Student: The target is the PDZ domain of human Rhophilin-1, and the site is a surface made mostly of strands and loops.

The target sequence is: PVHLTRGEGGFGLTLRGDSPVLIAAVIPGSQAAAAGLKEGDYIVSVNGQPCRWWRHAEVVTELKAAGEAGASLQVVSLLP

The starting nanobody is: EVQLVESGGRLVRTGGSLRLSCAASGRTSSIDYQGWFRQAPGKEREVVAAILVGNGNAWHADFVKGRFTISRDNAKNTVYLQMNSLKPEDTAVYYCAADIIRRGRLPIDYWGQGTQVTVSS

The predicted pose of the binder on its target:
């Protein structure tokens, strides 16, 4: 798992899709970039909750709520 | 290939209990996720519960929280759904699902055939 703390401007990532939700972009210099997250990674858990089949809005809501206390993410990378 | 086979669905009375099983066979070593969906007549299929294979962490949809419990036996590659306090609105075909990760691709979902649960008044 990767643990992110919410910095100024959030975690530094954008999301796309649902079931699964994928990382659409990682802002250089952000908490997400420092944690090694990559565009195309899909999110499989948030703070230990399996979210593979969640809709986009559900993932966003959980990240916003978890971001106040920090968020632990598990992702799976798509390899070229 | 992965095959998922559900079992345990039957007719039960309101307030009753039932345990569903889903056995996975085949090339199961890459399964990260297993879970349960349901589909009532005329309704869209909806996720009921999910479990992470590696650590056993579980999630349950709000409409079943406190009543249904997902669990997994890692040695048997079998996931269970313990259903308590059943209500007529729980009547549906219940499907087992699994996610298999393949390098360089989006995850692939596998589905069982479904098992019918009917809850009578």
């Amino acid at each position: 798992p990767v643990h992110l703390t919410r910095g100024e401007g959030g975690f530094g990532l954008t999301l796309r899709g649902d079931s699964p939700v994928l990382i659409a972009a990682v802002i250089p210099g952000s908490q997400a970039a420092a944690a090694g997250l990559k565009e195309g990674d899909y999110i499989v858990s948030v703070n230990g909750q399996p979210c593979r089949w969640w809709r986009h809005a559900e993932v966003v809501t959980e990240l916003k709520a978890a971001g106040e206390a920090g968020a632990s993410l598990q992702v799976v990378s798509l390899l070229p | 290939e992965v095959q998922l086979v559900e079992s345990g669905g039957r007719l039960v009375r309101t307030g009753g209990s039932l345990r569903l099983s889903c056995a996975a066979s085949g090339r199961t070593s890459s399964i990260d996720y297993q879970g349960w969906f349901r589909q009532a007549p005329g309704k869209e299929r909806e996720v009921v519960a999910a479990i992470l294979v590696g650590n056993g962490n579980a999630w349950h949809a709000d409409f079943v929280k406190g009543r249904f419990t997902i669990s997994r036996d890692n040695a048997k590659n079998t996931v269970y759904l313990q259903m308590n306090s059943l209500k007529p609105e729980d009547t549906a075909v219940y499907y087992c699902a699994a996610d298999i990760i393949r390098r360089g691709r989006l995850p692939i979902d596998y589905w069982g055939q479904g098992t019918q649960v009917t809850v009578s008044s």

How should I read the comparisons?

Tutor: Every effect on binding is a prediction from computed structures, as none of these binders has been made or tested. Each mutant is built from the best design so far and compared with it. Numbering is sequential along each chain, with no antibody scheme.

Student: In the binder's CDR3, Asp99 lies against target Arg52 and forms a salt bridge with it. What does Asp99→Gly do?

Tutor: It is predicted to be strongly deleterious. No reliable bound arrangement emerges, so there are no new contacts to interpret. Glycine may make the base of the loop too flexible.

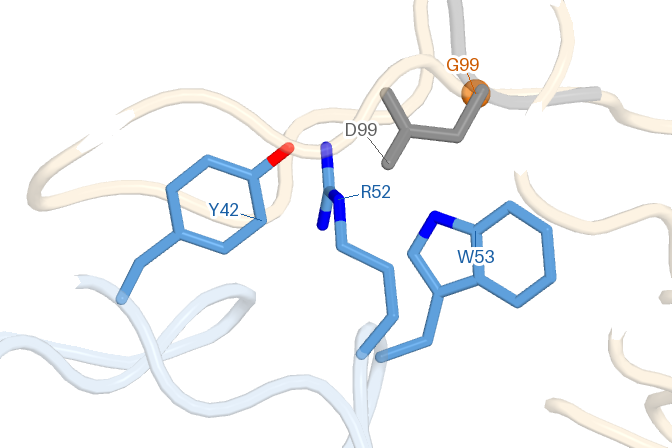
Asp99→Gly laid onto the earlier pose near target Tyr42, Arg52 and Trp53, with the old side chain gray, the new one orange and target residues blue. These views use one predicted model apiece and draw its polar contacts as dashes; a bond that most other predictions lack is treated as absent in the text.

Student: Tyr33 in CDR1 hydrogen-bonds to the backbone of target Val44 and touches Val44, Pro50, Arg52 and Trp53. What about Tyr33→Pro?

Tutor: That is predicted to be neutral. Proline keeps only target Arg52 and Trp53, while binder Asp109 gains contact with Trp53. The tyrosine's hydrogen bond and longer reach seem dispensable.

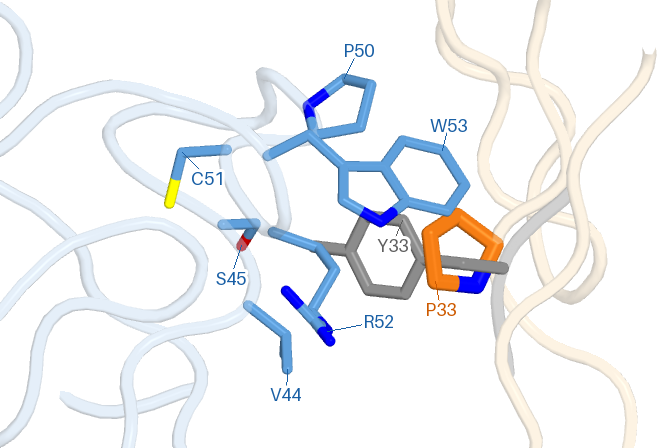
Tyr33→Pro beside target Val44, Pro50, Arg52 and Trp53.

Student: Back at the binder aspartate paired with target Arg52, how does Asp99→Trp fare?

Tutor: This mutant is expected to be a far weaker binder. It cannot be placed on the target with confidence, perhaps because the indole needs more room than this position offers.

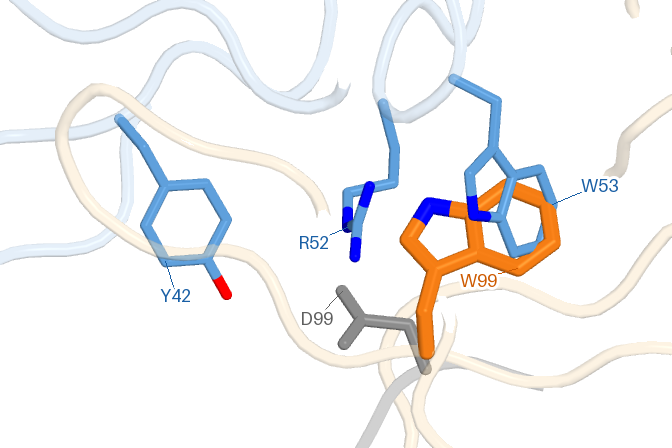
Asp99→Trp overlaid on the earlier pose, with target Tyr42, Arg52 and Trp53.

Student: Leu52 in CDR2 rests on target Pro50. What happens with Leu52→Val?

Tutor: Predicted binding stays about the same. Valine still meets Pro50. Binder Val47 and Asp99 gain interactions with target Trp53, and binder Ile101 with target Arg52, but binder Tyr33 leaves target Val44 and binder Ala50 leaves Pro50. These changes may cancel out.

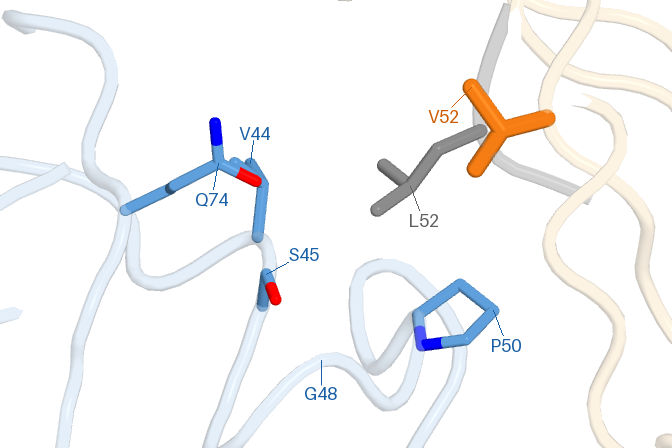
Leu52→Val near target Val44, Gly48 and Pro50.

Student: Gly104 in CDR3 just grazes target Leu79. And Gly104→Thr?

Tutor: The mutation is predicted to be neutral. Threonine brushes target Leu78, the backbones of binder Arg102 and Arg103 hydrogen-bond to target Tyr42 and Leu79 respectively, and binder Asp109 meets target Trp53. In this design the loop seems able to adjust.

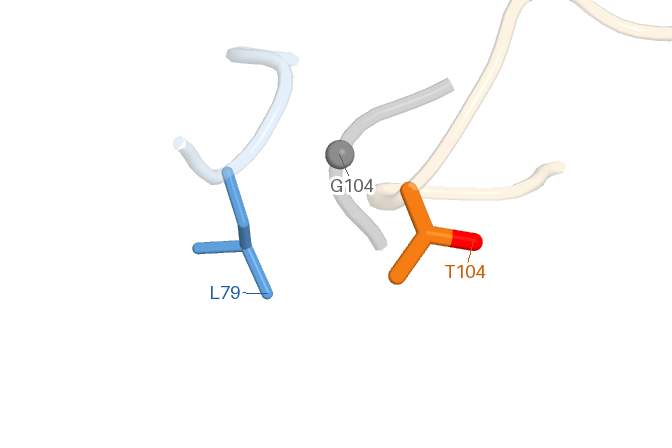
Gly104→Thr next to target Leu79.

Student: Binder Tyr33 still spans target Val44, Pro50, Arg52 and Trp53. What does Tyr33→Thr give?

Tutor: It is expected to be a stronger binder, and it becomes the best design so far. Threonine touches only target Trp53, which binder framework residue Val47 now also contacts. A compact, polar side chain may let that tryptophan settle better, though proline's result suggests that shrinking alone is not enough.

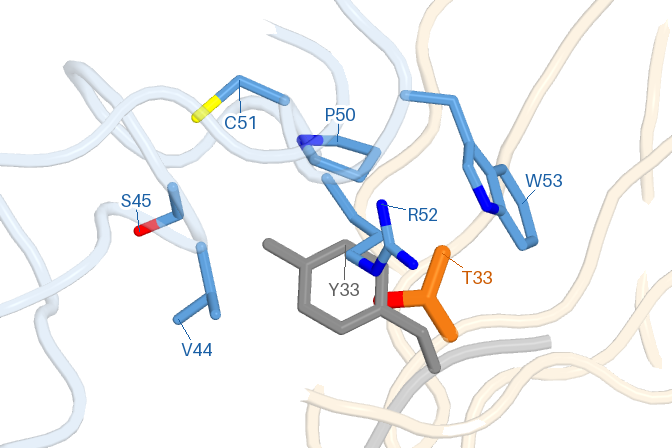
Tyr33→Thr with target Val44, Pro50, Arg52 and Trp53.

Student: Trp59 in CDR2 lies against target Pro50 and Trp54. How does Trp59→Ile compare?

Tutor: It is predicted to be deleterious. Isoleucine reaches both partners, but binder Val47 loses target Trp53. The broad aromatic ring probably covers this loop better than a short, branched chain.

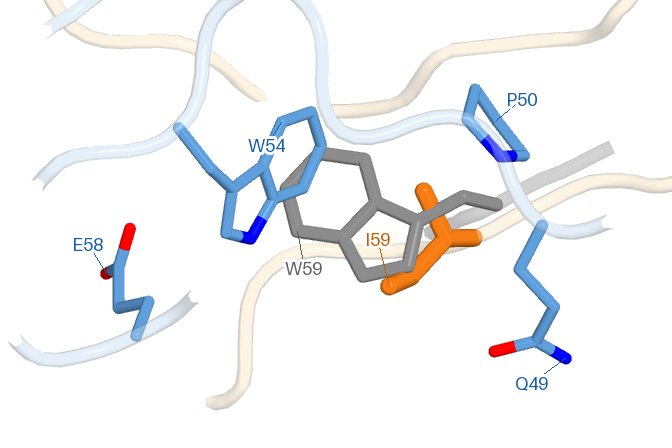
Trp59→Ile facing target Gln49, Pro50, Trp54 and Glu58.

Student: Asp109 in CDR3 forms a salt bridge with target Arg52, and both touches and hydrogen-bonds to Trp53. What about Asp109→Leu?

Tutor: A weaker binder is expected. Leucine stays against Trp53 but makes neither polar interaction. Binder Asp99 gains contact with Trp53, while binder Pro107 loses target Pro20. Nonpolar contact apparently cannot replace a carboxylate that serves two partners.

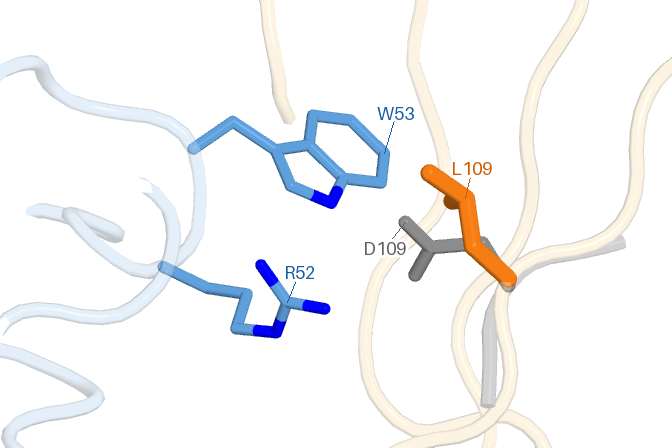
Asp109→Leu beside target Arg52 and Trp53.

Student: Ala98 in CDR3 has only marginal contact with target Trp53. What comes of Ala98→Tyr?

Tutor: It is predicted to be neutral. Tyrosine remains just as peripheral, although binder Thr33 picks up target Arg52. The added ring seems to find little to hold.

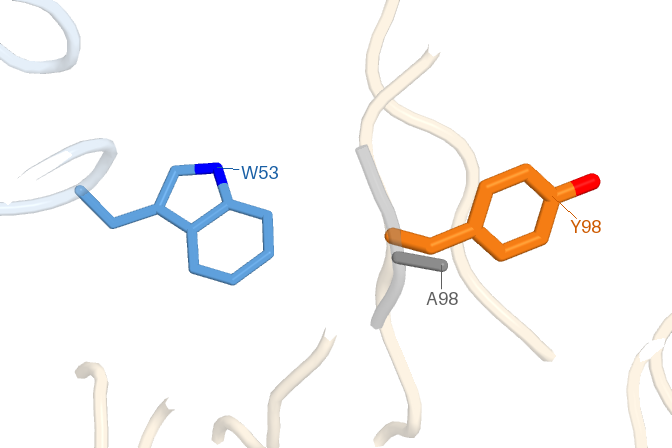
Ala98→Tyr near target Trp53.

Student: Ile101 in CDR3 sits on target Tyr42 and Val76. And Ile101→Trp?

Tutor: That mutant is expected to be a weaker binder. Tryptophan keeps Val76 but loses Tyr42, while binder Thr33 gains target Arg52. This patch of strands probably fits a compact aliphatic group better than a large, flat ring.

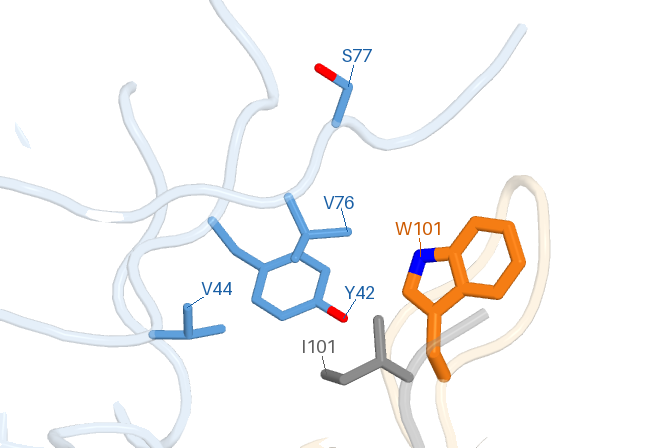
Ile101→Trp over target Tyr42, Val44, Val76 and Ser77.

Student: Returning to binder Leu52, which leans on target Pro50, what does Leu52→Thr do?

Tutor: It is predicted to be beneficial, and it joins Thr33 in the best design so far. Threonine hardly reaches Pro50, and binder Ile101 gains contact with target Val44. Since similarly shaped valine makes little difference, polarity may be what suits this spot.

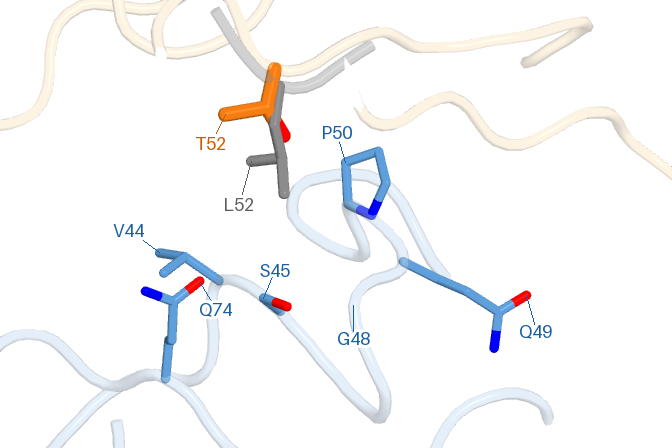
Leu52→Thr with target Val44, Gly48, Gln49 and Pro50.

Student: Binder Gly104 now shares a backbone-to-backbone hydrogen bond with target Ser77. How does Gly104→Thr fare in this setting?

Tutor: Here it is predicted to be deleterious. Threonine loses that bond and only skims target Leu78, Leu79 and Pro80. Binder Arg103 gains bonds to target Ser77 and Leu79, but binder Ile101, Arg105 and Leu106 lose interactions with target Val44, Tyr42 and Leu78 respectively. Once the loop lies against the strand, a side chain seems to disturb it, so a neutral result need not transfer between designs.

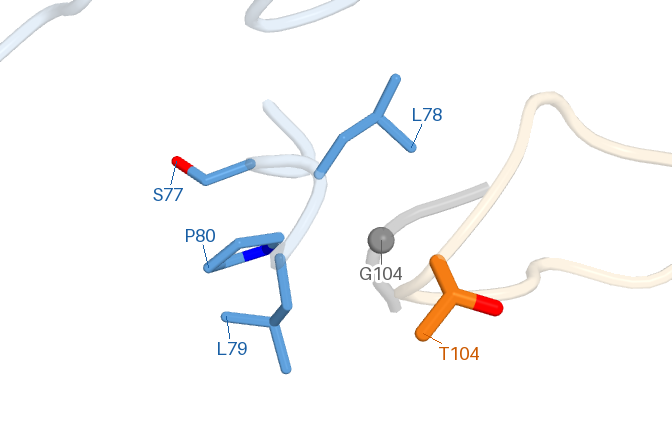
Gly104→Thr alongside target Ser77, Leu78, Leu79 and Pro80.

Student: What about Gly104→Phe, at the same glycine bonded to target Ser77?

Tutor: A much weaker binder is expected, with no trustworthy placement on the target. A plausible reading is that the loop cannot accommodate so large a ring.

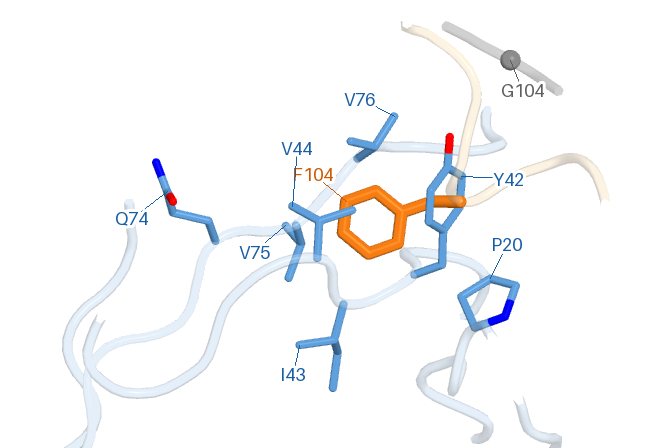
Gly104→Phe superimposed on the earlier pose, with target Pro20, Tyr42, Val44 and Val76.

Student: Binder Asp99 still has its salt bridge to target Arg52. What does Asp99→Ala do?

Tutor: This mutation is predicted to be beneficial and is carried forward with both threonines. Alanine nestles against target Arg52 and Trp53. Binder Ile101 and the Arg102 backbone gain interactions with target Tyr42, and binder Asp109 gains packing against Trp53. The lost salt bridge seems expendable, perhaps because Asp109 also pairs with Arg52. Taken with glycine and tryptophan, this suggests a position that needs a side chain, but a small one.

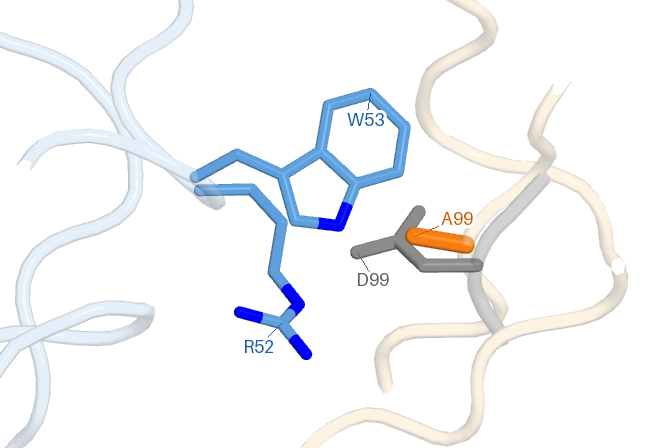
Asp99→Ala against target Arg52 and Trp53.

Student: Arg103 in CDR3 contacts target Ser77 and Pro80. How about Arg103→Ala?

Tutor: It is expected to bind about equally well. Alanine makes only glancing contact with target Val76 and Ser77, so the long side chain probably contributes little.

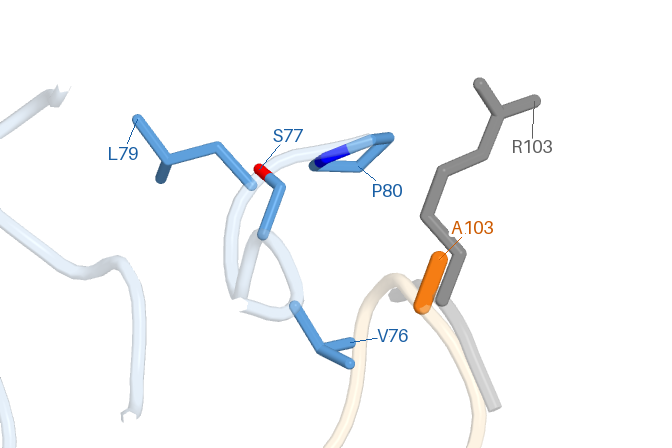
Arg103→Ala near target Val76, Ser77, Leu79 and Pro80.

Student: Binder Thr52 sits just at the edge of target Pro50. What follows from Thr52→Asp?

Tutor: The change is predicted to be neutral, so threonine stays. Aspartate makes fuller contact with Pro50, while binder Ala50 loses that proline and binder Trp59 loses target Gln49. This is consistent with a position that suits small polar residues.

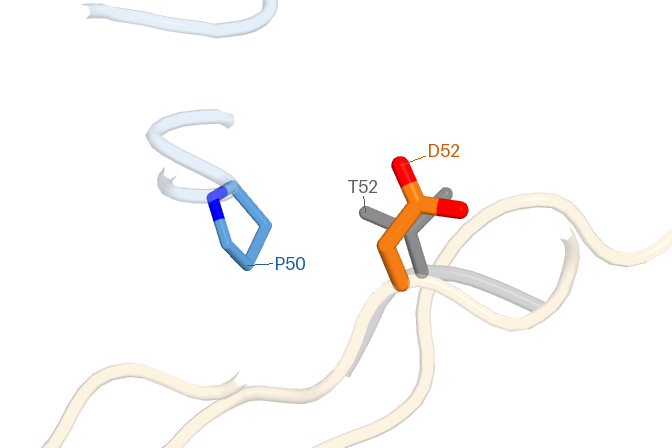
Thr52→Asp beside target Pro50.

Student: Gln34 in CDR1 scarcely meets target Trp53. What does Gln34→Met do?

Tutor: No real change in binding is predicted. Methionine hardly reaches Trp53 either, so its greater hydrophobicity probably goes unused.

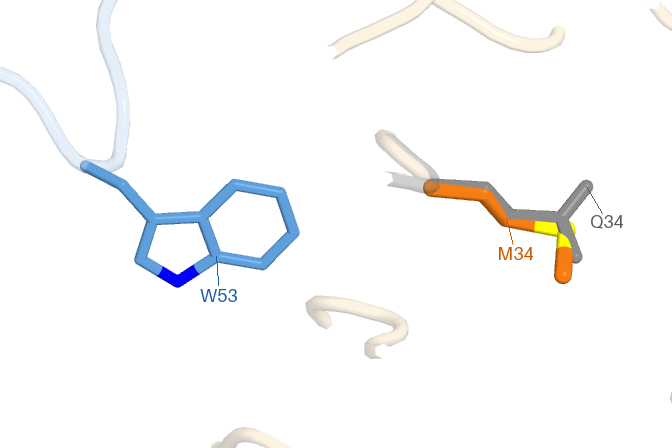
Gln34→Met near target Trp53.

Student: And Gln34→Tyr, from that same faint contact with target Trp53?

Tutor: It too is predicted to be neutral. The contact stays marginal, suggesting that this side chain points away from the interface.

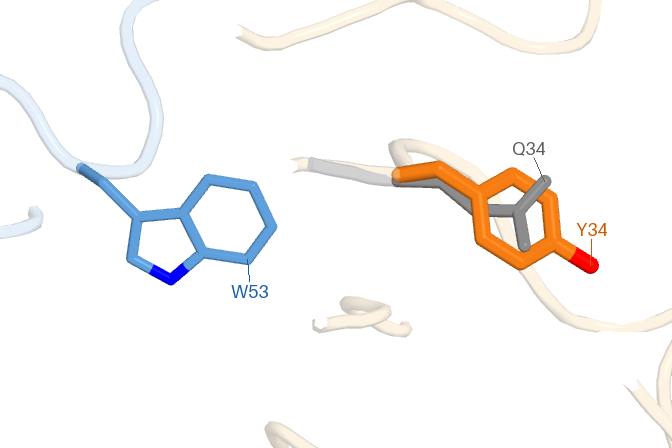
Gln34→Tyr near target Trp53.

Student: Next door, binder Gly35 also lightly brushes target Trp53. What about Gly35→Tyr?

Tutor: It is predicted to be severely deleterious, and no dependable complex results. Glycine may leave space for Trp53 that a tyrosine would fill. A residue with little contact can still matter for the room it provides.

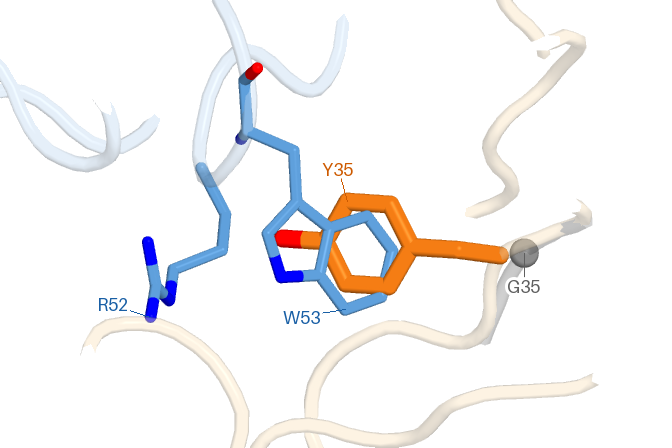
Gly35→Tyr laid onto the earlier pose, with target Arg52 and Trp53.

Student: Which design is best overall?

Tutor: The one combining Tyr33→Thr, Leu52→Thr and Asp99→Ala. It is expected to be a far stronger binder than the start, though confidence in its modelled interface is only moderate.

Its sequence is: EVQLVESGGRLVRTGGSLRLSCAASGRTSSIDTQGWFRQAPGKEREVVAAITVGNGNAWHADFVKGRFTISRDNAKNTVYLQMNSLKPEDTAVYYCAAAIIRRGRLPIDYWGQGTQVTVSS

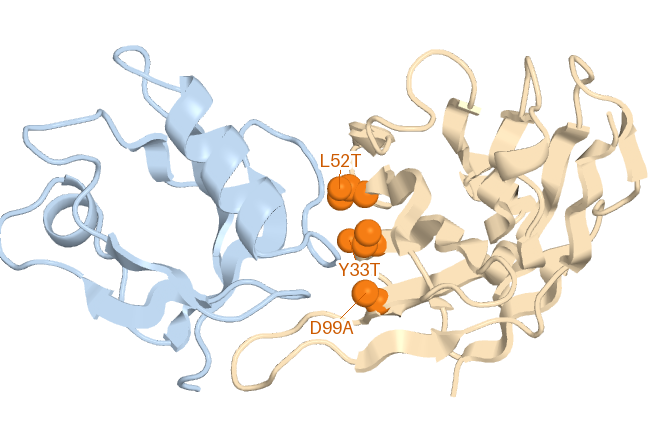
The whole final complex, with the target pale blue, the binder pale orange and the side chains that differ from the start as orange spheres.

Student: What does this target want from a binder?

Tutor: The predictions favor a snug pocket for target Trp53, lined by binder Phe37 and Val47 and the small residues Thr33, Ala50, Ala97 and Ala99. They also favor a carboxylate at binder position 109 to engage target Arg52 and Trp53. In CDR2, they prefer a broad aromatic at 59 over target Pro50 and Trp54, and a small polar residue at binder position 52.

Along the target's strands, they favor a compact hydrophobic residue at binder position 101 and glycine at 104, with CDR3 backbone hydrogen bonds to target Tyr42 and Ser77. Binder Leu106 and Pro107 also cover Tyr42, though no mutant probes them. Binder positions 34, 98 and 103 tolerate the substitutions tried without predicted gain. The predictions argue against bulky rings at binder positions 35, 99, 101 and 104, against glycine at 99, and against trading Trp59 or Asp109 for an aliphatic side chain.